The target is the NIF system FeS cluster assembly NifU C-terminal domain-containing protein, from Archaea.

Target sequence: MTEVDREMILASVGPVQAVLDAHDGEVNVVSTEGGIISISLEGGCTGCSATPMTAMQIYYSLMKLEEVKDVIFLNGEFPEYMRAFIDDKLKLENE
Starting binder, a 64-residue minibinder: NPLPFMSDREREIFELFYDFYQYLIREGESPEDVERAKEEMIRYLAEVFPGFSPDDIREFFALN

Co-folded model of the target and the binder:
């Protein structure tokens, strides 16, 4: 575990920061152990229509990083059909 | 191109959401649900990238 990995992760999700700030929301990086990024979306983001879209953008942005093996949303804000879509898109991009 | 000065990162994220919009259509979601999701995506992207108005983003979705 390194604090550098946490800062790299927060920098990669930077574009969503405006949405988080506007809704009193927070991206909490709970763990980066083993390249598995555990995230809790807290505050205003958990109750708004932007929450699944925020999670989708975070998942896509982080899964593109070589050091990241998986991303887990602890609060269940990331629907399975969105995960499946992103996984397929990433697979096609890597071909 | 209605968004000629879009950065590579902005384009990447806009294309992510456009591809998701197309995915919803392919999965057979109702036209009403697809339209609602599109408008929600446009509103979201305008918040993420405040340099683009909702109308600018709507044009991106219409031309791609």
């Amino acid at each position: 575990m390194t604090e550098v990995d946490r800062e790299m992760i927060l920098a990669s999700v930077g574009p969503v920061q405006a949405v988080l700030d506007a809704h009193d929301g927070e991206v909490n990086v709970v763990s980066t152990e083993g390249g598995i990024i555990s995230i809790s979306l807290e505050g205003g983001c958990t109750g708004c229509s932007a929450t699944p879209m925020t999670a989708m953008q975070i998942y896509y942005s982080l899964m593109k990083l070589e050091e990241v093996k998986d991303v887990i949303f602890l609060n269940g804000e990331f629907p399975e059909y969105m995960r499946a879509f992103i996984d397929d898109k990433l697979k096609l991009e890597n071909e | 191109n209605p968004l000629p000065f879009m950065s590579d990162r902005e384009r990447e994220i806009f294309e992510l959401f456009y591809d998701f919009y197309q995915y919803l259509i392919r999965e057979g979601e109702s036209p009403e649900d697809v339209e609602r999701a599109k408008e929600e995506m446009i509103r979201y992207l305008a918040e993420v990238f405040p340099g683009f108005s909702p109308d600018d983003i709507r044009e991106f979705f219409a031309l791609n």

Both the structures and the effects described here are computed by a structure prediction model, not measured, and real binding may differ.

## Step 1: F17K/Y44L

The first step makes two swaps in the binder. F17, on helix 1, lies against the target's M53, M56 and Q57. Y44, on helix 2, rests on the target's V19, M53, T54 and Q57, and also hydrogen-bonds to Q57. Lysine replaces the first and leucine the second.

The pair is predicted to weaken binding severely, so the parent stays as it is. The model finds no placement reliable enough to read new contacts from. A likely reason is that lysine brings a charge to a largely greasy patch while leucine cannot make tyrosine's hydrogen bond, but the two effects can't be separated here.

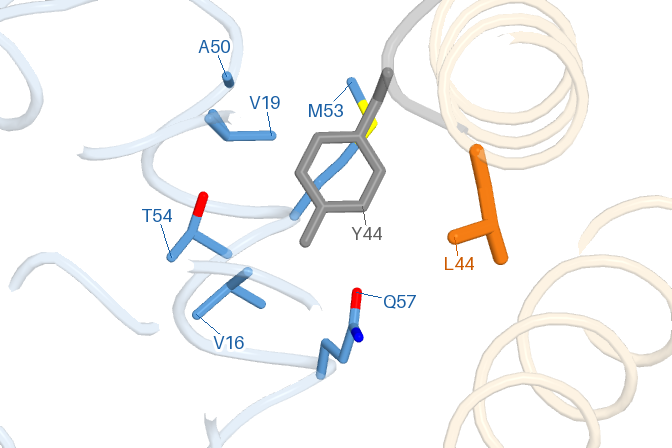
Close-up of Y44L laid onto the earlier design's pose, with the old side chain gray, the new one orange and the target's V16, V19, A50, M53, T54 and Q57 blue. The close-ups each come from a single predicted structure, whose polar contacts are dashed; the description keeps to bonds found in a majority of the models.

## Step 2: F17N/F49Y

F17 changes again, this time to asparagine, a small polar residue. The second swap is at F49, in the binder's loop after helix 2, where the phenylalanine sits against the target's P15. Tyrosine keeps the ring and adds a hydroxyl.

This version ranks lower than the parent and is not carried forward. N17 hydrogen-bonds to the target's Q57 but gives up the contacts with M53 and M56, and Y49 holds no lasting contact. Binder residues L16 and F20 pick up some of the target's methionine and glutamine surface, while D19, M41 and Y44 each lose a contact. The probable cost is greasy contact traded for a single polar one, though this pair alone does not show which swap is to blame.

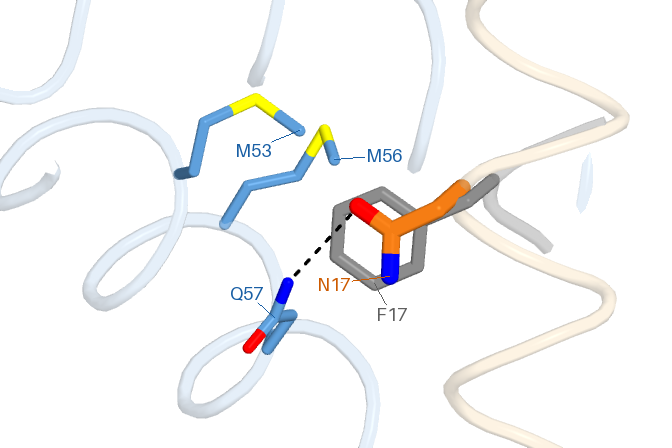
Close-up of F17N with the target's M53, M56 and Q57.

## Step 3: E40F/E47M

Both swaps are on helix 2, and both replace an acid with a nonpolar residue. E40 only grazes the target's M53. E47 hydrogen-bonds to the target's H23.

The pair is predicted to be harmless, with no real gain, and the parent is kept. F40 now lies on the target's S49 and M53, and M47 leans on V19 instead of bonding to H23. Perhaps the added nonpolar contact roughly pays for the lost hydrogen bond.

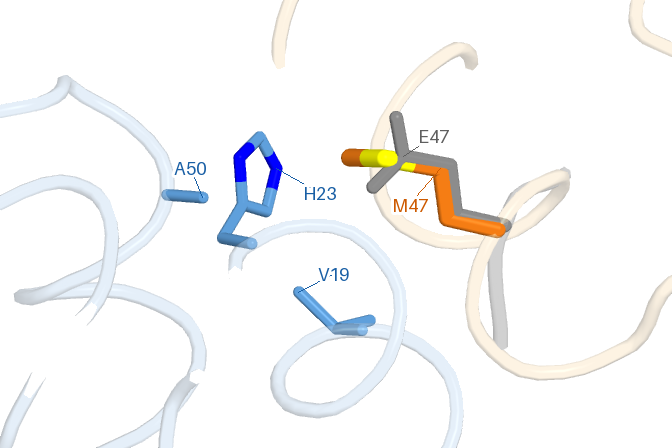
Close-up of E47M with the target's V19, H23 and A50.

## Step 4: R9E/M41A

R9, near the start of helix 1, uses its side chain to hydrogen-bond to the backbone of the target's S12, and it also touches P15. M41, on helix 2, covers the target's M53. Glutamate reverses the charge at the first position, and alanine trims the second.

The outcome is level with the parent, which stays in place. E9 keeps only a faint contact with P15, and A41 a faint one with M53. Elsewhere, the binder's E12 gains a hydrogen bond to the target's Y60, and L24 reaches Y81. Those gains may offset the losses.

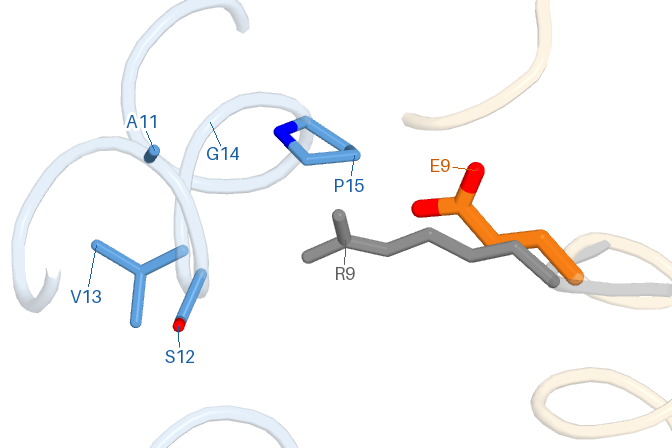
Close-up of R9E with the target's A11, S12, V13, G14 and P15.

## Step 5: R9E/Y23S

R9E returns, now beside a swap at Y23, on helix 1, whose ring lies against the target's F85. Serine is much smaller and has no ring.

Again the change is predicted to make no clear difference, and the parent is unchanged. E9 has no lasting contact, S23 still touches F85, and E12 again bonds to the target's Y60. That recurring bond may be part of why losing R9's contacts costs so little.

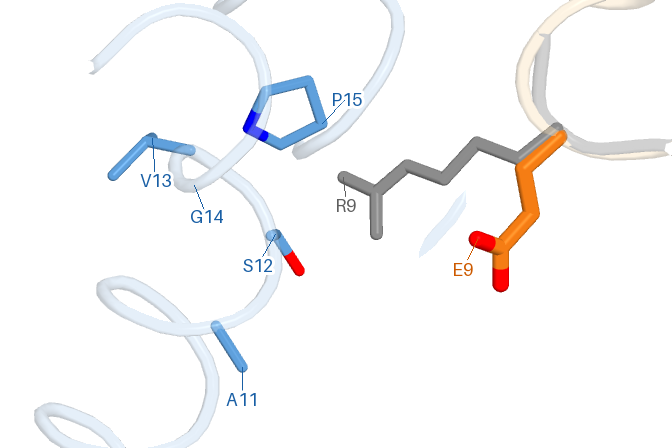
Close-up of R9E with the target's A11, S12, V13, G14 and P15.

## Step 6: F20L

This is a single swap. F20, in the middle of helix 1, touches four target residues: M56, Y81, M82 and F85. Leucine is also greasy, but smaller and without a ring.

The swap is predicted to be neither helpful nor harmful, and the parent stays. L20 keeps M56 and F85 but loses Y81 and M82. The binder's L16 gains M56, while F17 and Y44 lose their packing against Q57. A nonpolar side chain of fair size seems to be enough here.

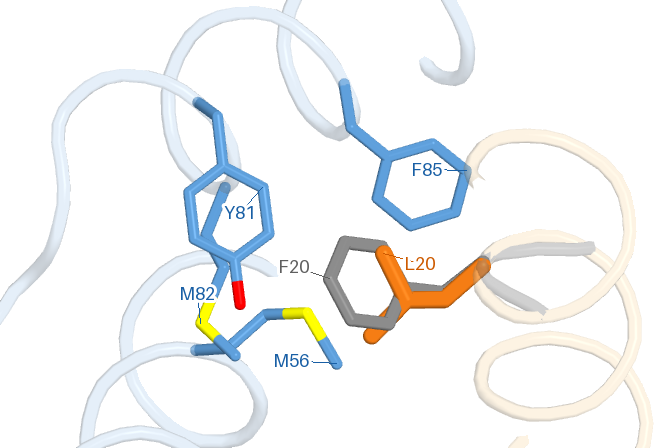
Close-up of F20L with the target's M56, Y81, M82 and F85.

## Step 7: F49Y

The loop swap from step 2 is now tried alone. F49 touches only the target's P15.

It is predicted to improve binding, and the binder with Y49 becomes the new parent. Y49 stays against P15 and adds a hydrogen bond to the target's Q57, which phenylalanine has no polar group to make. E47 also comes to rest on V19, while Y44 keeps its hydrogen bond to Q57 but no longer packs against it. Since this swap helps the same parent used in step 2, the loss there points to F17N.

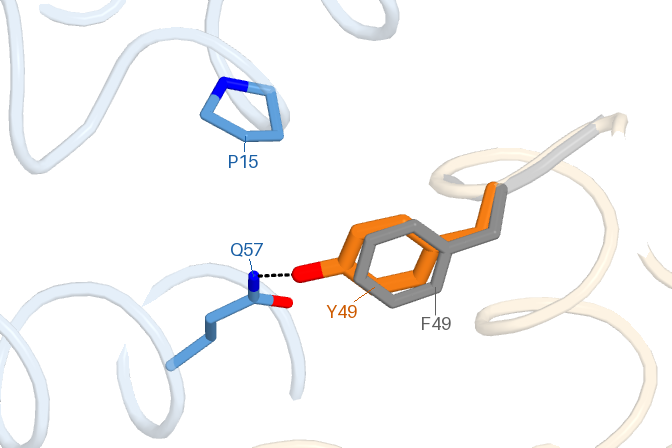
Close-up of F49Y with the target's P15 and Q57.

## Step 8: F17M/Y44V

F17 still covers the target's M53, M56 and Q57. Y44 now packs against M53 and T54 and hydrogen-bonds to Q57. Methionine keeps the first position greasy but removes the ring, and valine leaves the second small and nonpolar.

The double swap ranks far lower, and the parent is retained. M17 holds M53 and Q57 but loses M56, and V44 has only slight contact with V19 and Q57. Y49's new hydrogen bond to Q57 disappears too. Valine's small size and lack of a polar group probably matter, but F17M may share the blame.

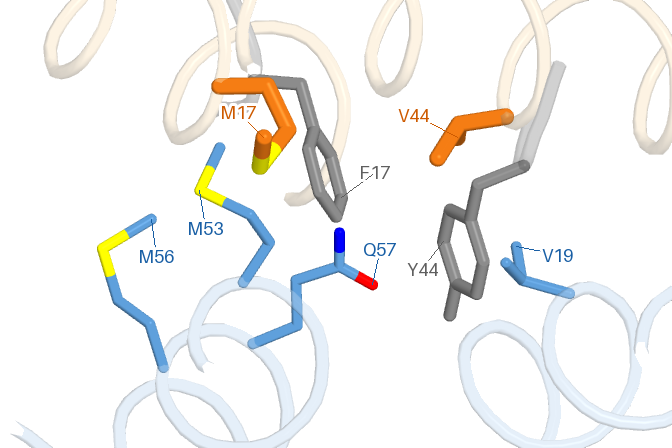
Close-up of F17M and Y44V, the old binder laid onto the new pose, with the target's V19, M53, M56 and Q57.

## Step 9: F20N

F20 is tested alone once more, still touching the target's M56, Y81, M82 and F85. Asparagine is smaller than phenylalanine, and polar.

The swap is predicted to be extremely harmful, and the parent remains. No trustworthy placement emerges, so there are no new contacts to describe. Set against the neutral F20L, this suggests that polarity is the problem among these mostly greasy neighbors.

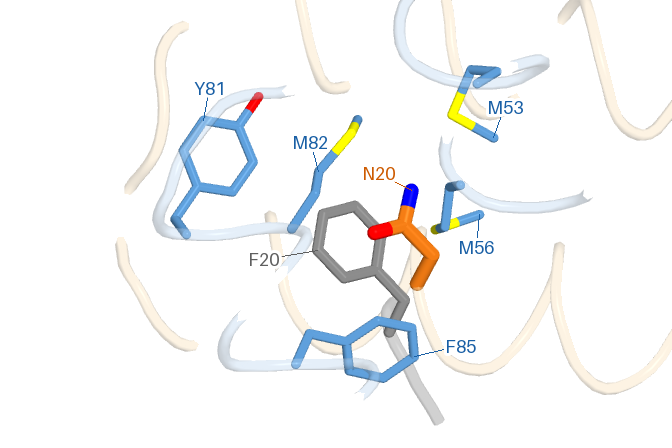
Close-up of F20N with the target's M53, M56, Y81, M82 and F85.

## Step 10: I13F

I13, on helix 1, touches the target's Q57 and Y60. Phenylalanine is bulkier and adds a ring.

The swap is predicted to impair binding, and the parent is kept. F13 retains both contacts and adds S61, and E12 gains its hydrogen bond to Y60, yet Y49 loses its bond to Q57. The extra bulk may disturb that neighboring arrangement; the local contacts alone would not suggest a loss.

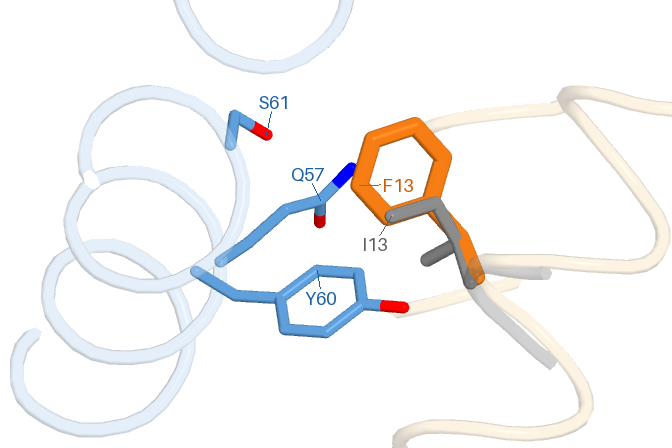
Close-up of I13F with the target's Q57, Y60 and S61.

## Step 11: R9E/E47L

R9 now makes just its hydrogen bond to the backbone of the target's S12. E47 touches V19 and hydrogen-bonds to H23. The swaps put glutamate at the first position and leucine at the second.

Together they are predicted to weaken binding by a wide margin, so neither is kept. The binder settles differently on the target: E9 touches P15, L47 keeps V19 but not H23, and both M41 and Y44 lose M53. Leucine cannot replace the hydrogen bond to H23, a plausible part of the cost. R9E was tolerated in two earlier pairs, which casts some suspicion on E47L, but those pairs were tested on an earlier parent.

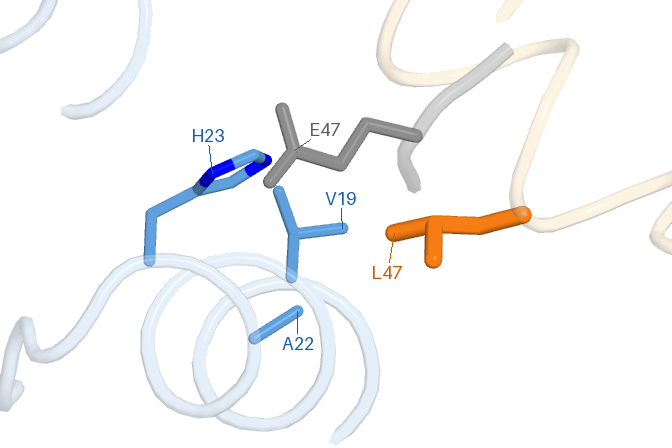
Close-up of E47L with the target's V19, A22 and H23.

## Step 12: E15Q/F17M

E15, on helix 1, has only marginal contact with the target's K89, and glutamine removes its charge. F17M comes back alongside it, replacing the ring that covers M53, M56 and Q57.

This step also ranks far below the parent, which carries on. Q15 makes no stable contact, M17 keeps only M53, and the binder shifts its position. Y44 and M41 both lose M53 as it does. With E15 so marginal, the loss of F17's broad ring is the likelier cause, though the pair does not prove it.

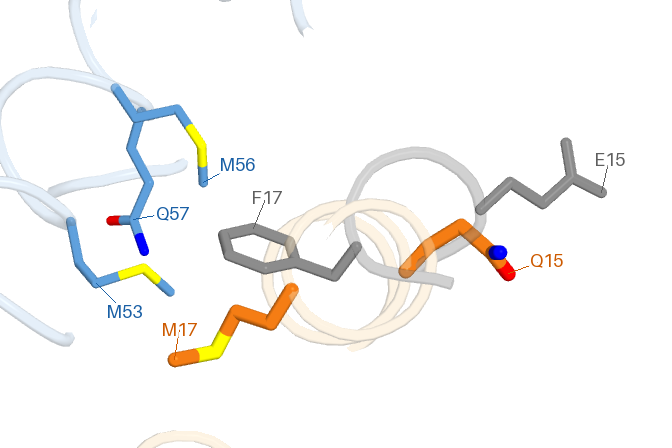
Close-up of E15Q and F17M with the target's M53, M56 and Q57.

## Step 13: Y23I/M41N

Y23 lies against the target's F85, and M41 against M53. Isoleucine is nonpolar and has no ring; asparagine is polar and shorter than methionine.

The pair is predicted to be harmful, and the parent stands. I23 still touches F85, N41 has only a trace of contact with M53, and Y44 packs against Q57 again. A polar group facing a methionine is a reasonable suspect, but neither swap is isolated.

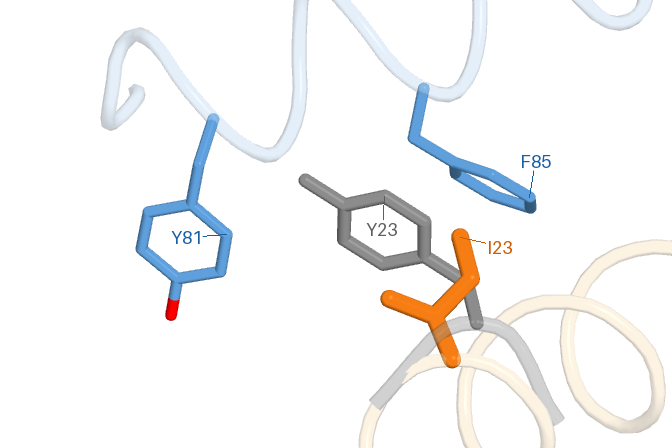
Close-up of Y23I with the target's Y81 and F85.

## Step 14: I13K/Y44E

Both swaps introduce charge. I13 touches the target's Q57 and Y60; Y44 packs against M53 and T54 and hydrogen-bonds to Q57.

Binding is predicted to suffer greatly, and the parent is unchanged. K13 keeps Q57 only, and E44 little more than a brush with T54. The binder moves, and E47 loses both V19 and H23. Charged side chains are probably a poor replacement for the nonpolar and aromatic contacts here.

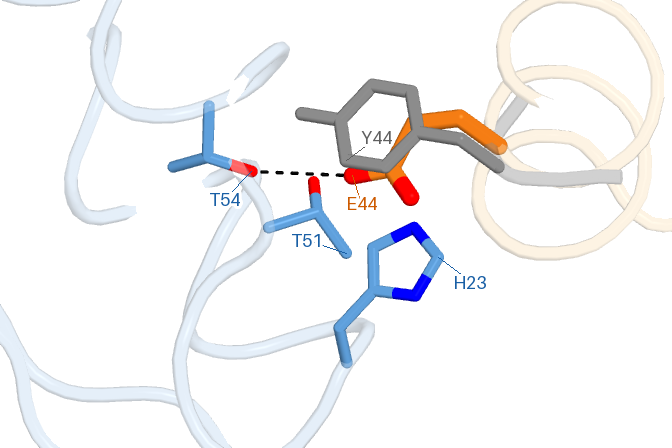
Close-up of Y44E, the old binder laid onto the new pose, with the target's H23, T51 and T54.

## Step 15: E15N/V48A

E15 is still at the margin, near the target's K89. V48, at the end of helix 2, packs against P15 and V19. Asparagine removes a charge, and alanine trims the valine.

The pair is predicted to strengthen binding, and both swaps enter the new parent. N15 remains marginal and A48 has only light contact with P15 and V19, while Y44 now packs against V19. The smaller alanine may make room for that tyrosine, but the share owed to each swap is unknown.

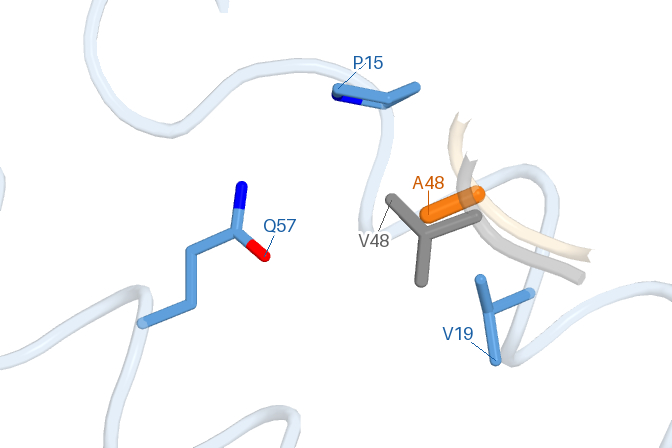
Close-up of V48A with the target's P15, V19 and Q57.

## Step 16: M41A/R43I

M41 covers the target's M53, and R43, also on helix 2, is only just in reach of S49. Alanine shortens the first, and isoleucine replaces a charged side chain with a greasy one.

This version ranks higher, and both swaps are carried forward. A41 has slight contact with M53, and I43 has none that lasts. On helix 1, E12 gains a hydrogen bond to the target's Y60, and L16 exchanges M56 for I86. The swapped residues' own contacts do not explain the gain.

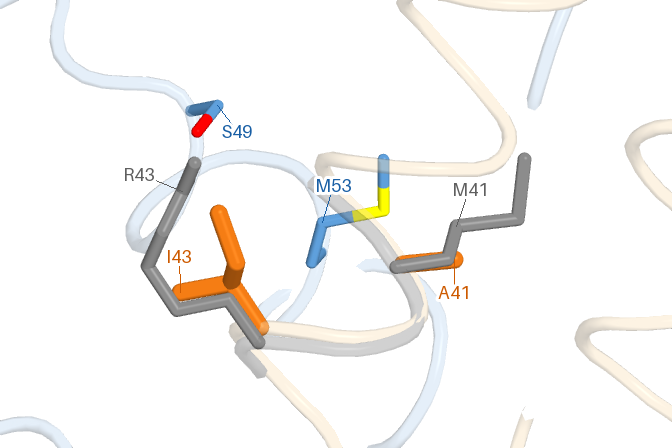
Close-up of M41A and R43I with the target's S49 and M53.

## Step 17: L16Y/F17Y

Two neighbors on helix 1 both become tyrosine. L16 touches the target's Y60, F85, I86 and K89, and F17 covers M53, M56 and Q57.

The double swap is predicted to be severely harmful, and the parent is kept. Y16 actually gains contacts, including Q57 and a hydrogen bond to the backbone of M56, and Y17 keeps M53 and M56. However, R9 loses its bond to S12, and I13 loses Q57. Added bulk may upset the fit, though the contacts only partly account for so large a drop.

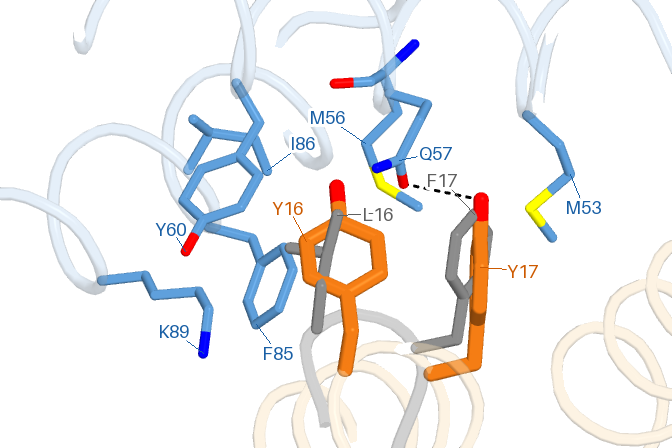
Close-up of L16Y and F17Y with the target's M53, M56, Q57, Y60, F85, I86 and K89.

## The final design

The best design is the parent from step 16, carrying E15N, M41A, R43I, V48A and F49Y. It is predicted to bind far better than the starting design.

Final binder sequence: NPLPFMSDREREIFNLFYDFYQYLIREGESPEDVERAKEEAIIYLAEAYPGFSPDDIREFFALN

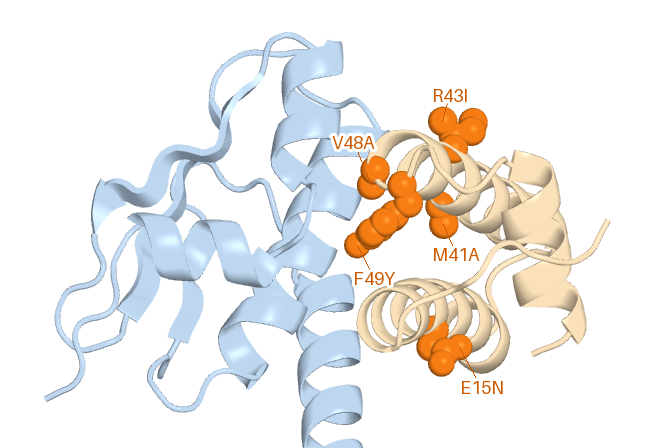
The whole final complex, target pale blue and binder pale orange, with the side chains that differ from the start as orange spheres.

## What this target wants from a binder

The predictions favor a greasy face on helix 1, set against the target's M53, M56, Y60, Y81, M82, F85 and I86. F20 has the clearest evidence: leucine is tolerated there, asparagine is not. F17 is best left as phenylalanine. Asparagine appears harmful, and every pair containing lysine, methionine or tyrosine at that position did badly. I13 favors a medium-sized nonpolar side chain, since phenylalanine alone is worse. L16 looks best unchanged, though it was tested only together with F17.

On helix 2, Y44 combines a ring with a hydrogen bond to the target's Q57. Leucine, valine and glutamate all came with large losses, always in pairs. In the loop, tyrosine at position 49 is the best-supported improvement, touching P15 and bonding to Q57.

Charge appears to suit the rim. In the final model, the binder's E12 and D19 form salt bridges with the target's K64 and K89, though neither was tested by a swap. E47 bonds to H23, but its importance is uncertain: methionine there was harmless in one pair, and leucine was part of a poor one. R9 and Y23 seem more forgiving, with the same caution about pairs.

Small side chains at 41 and 48 are compatible with the best predictions, so more contact is not always better. What the predictions advise against is polar or charged residues in the greasy center, and extra bulk where the fit is already close.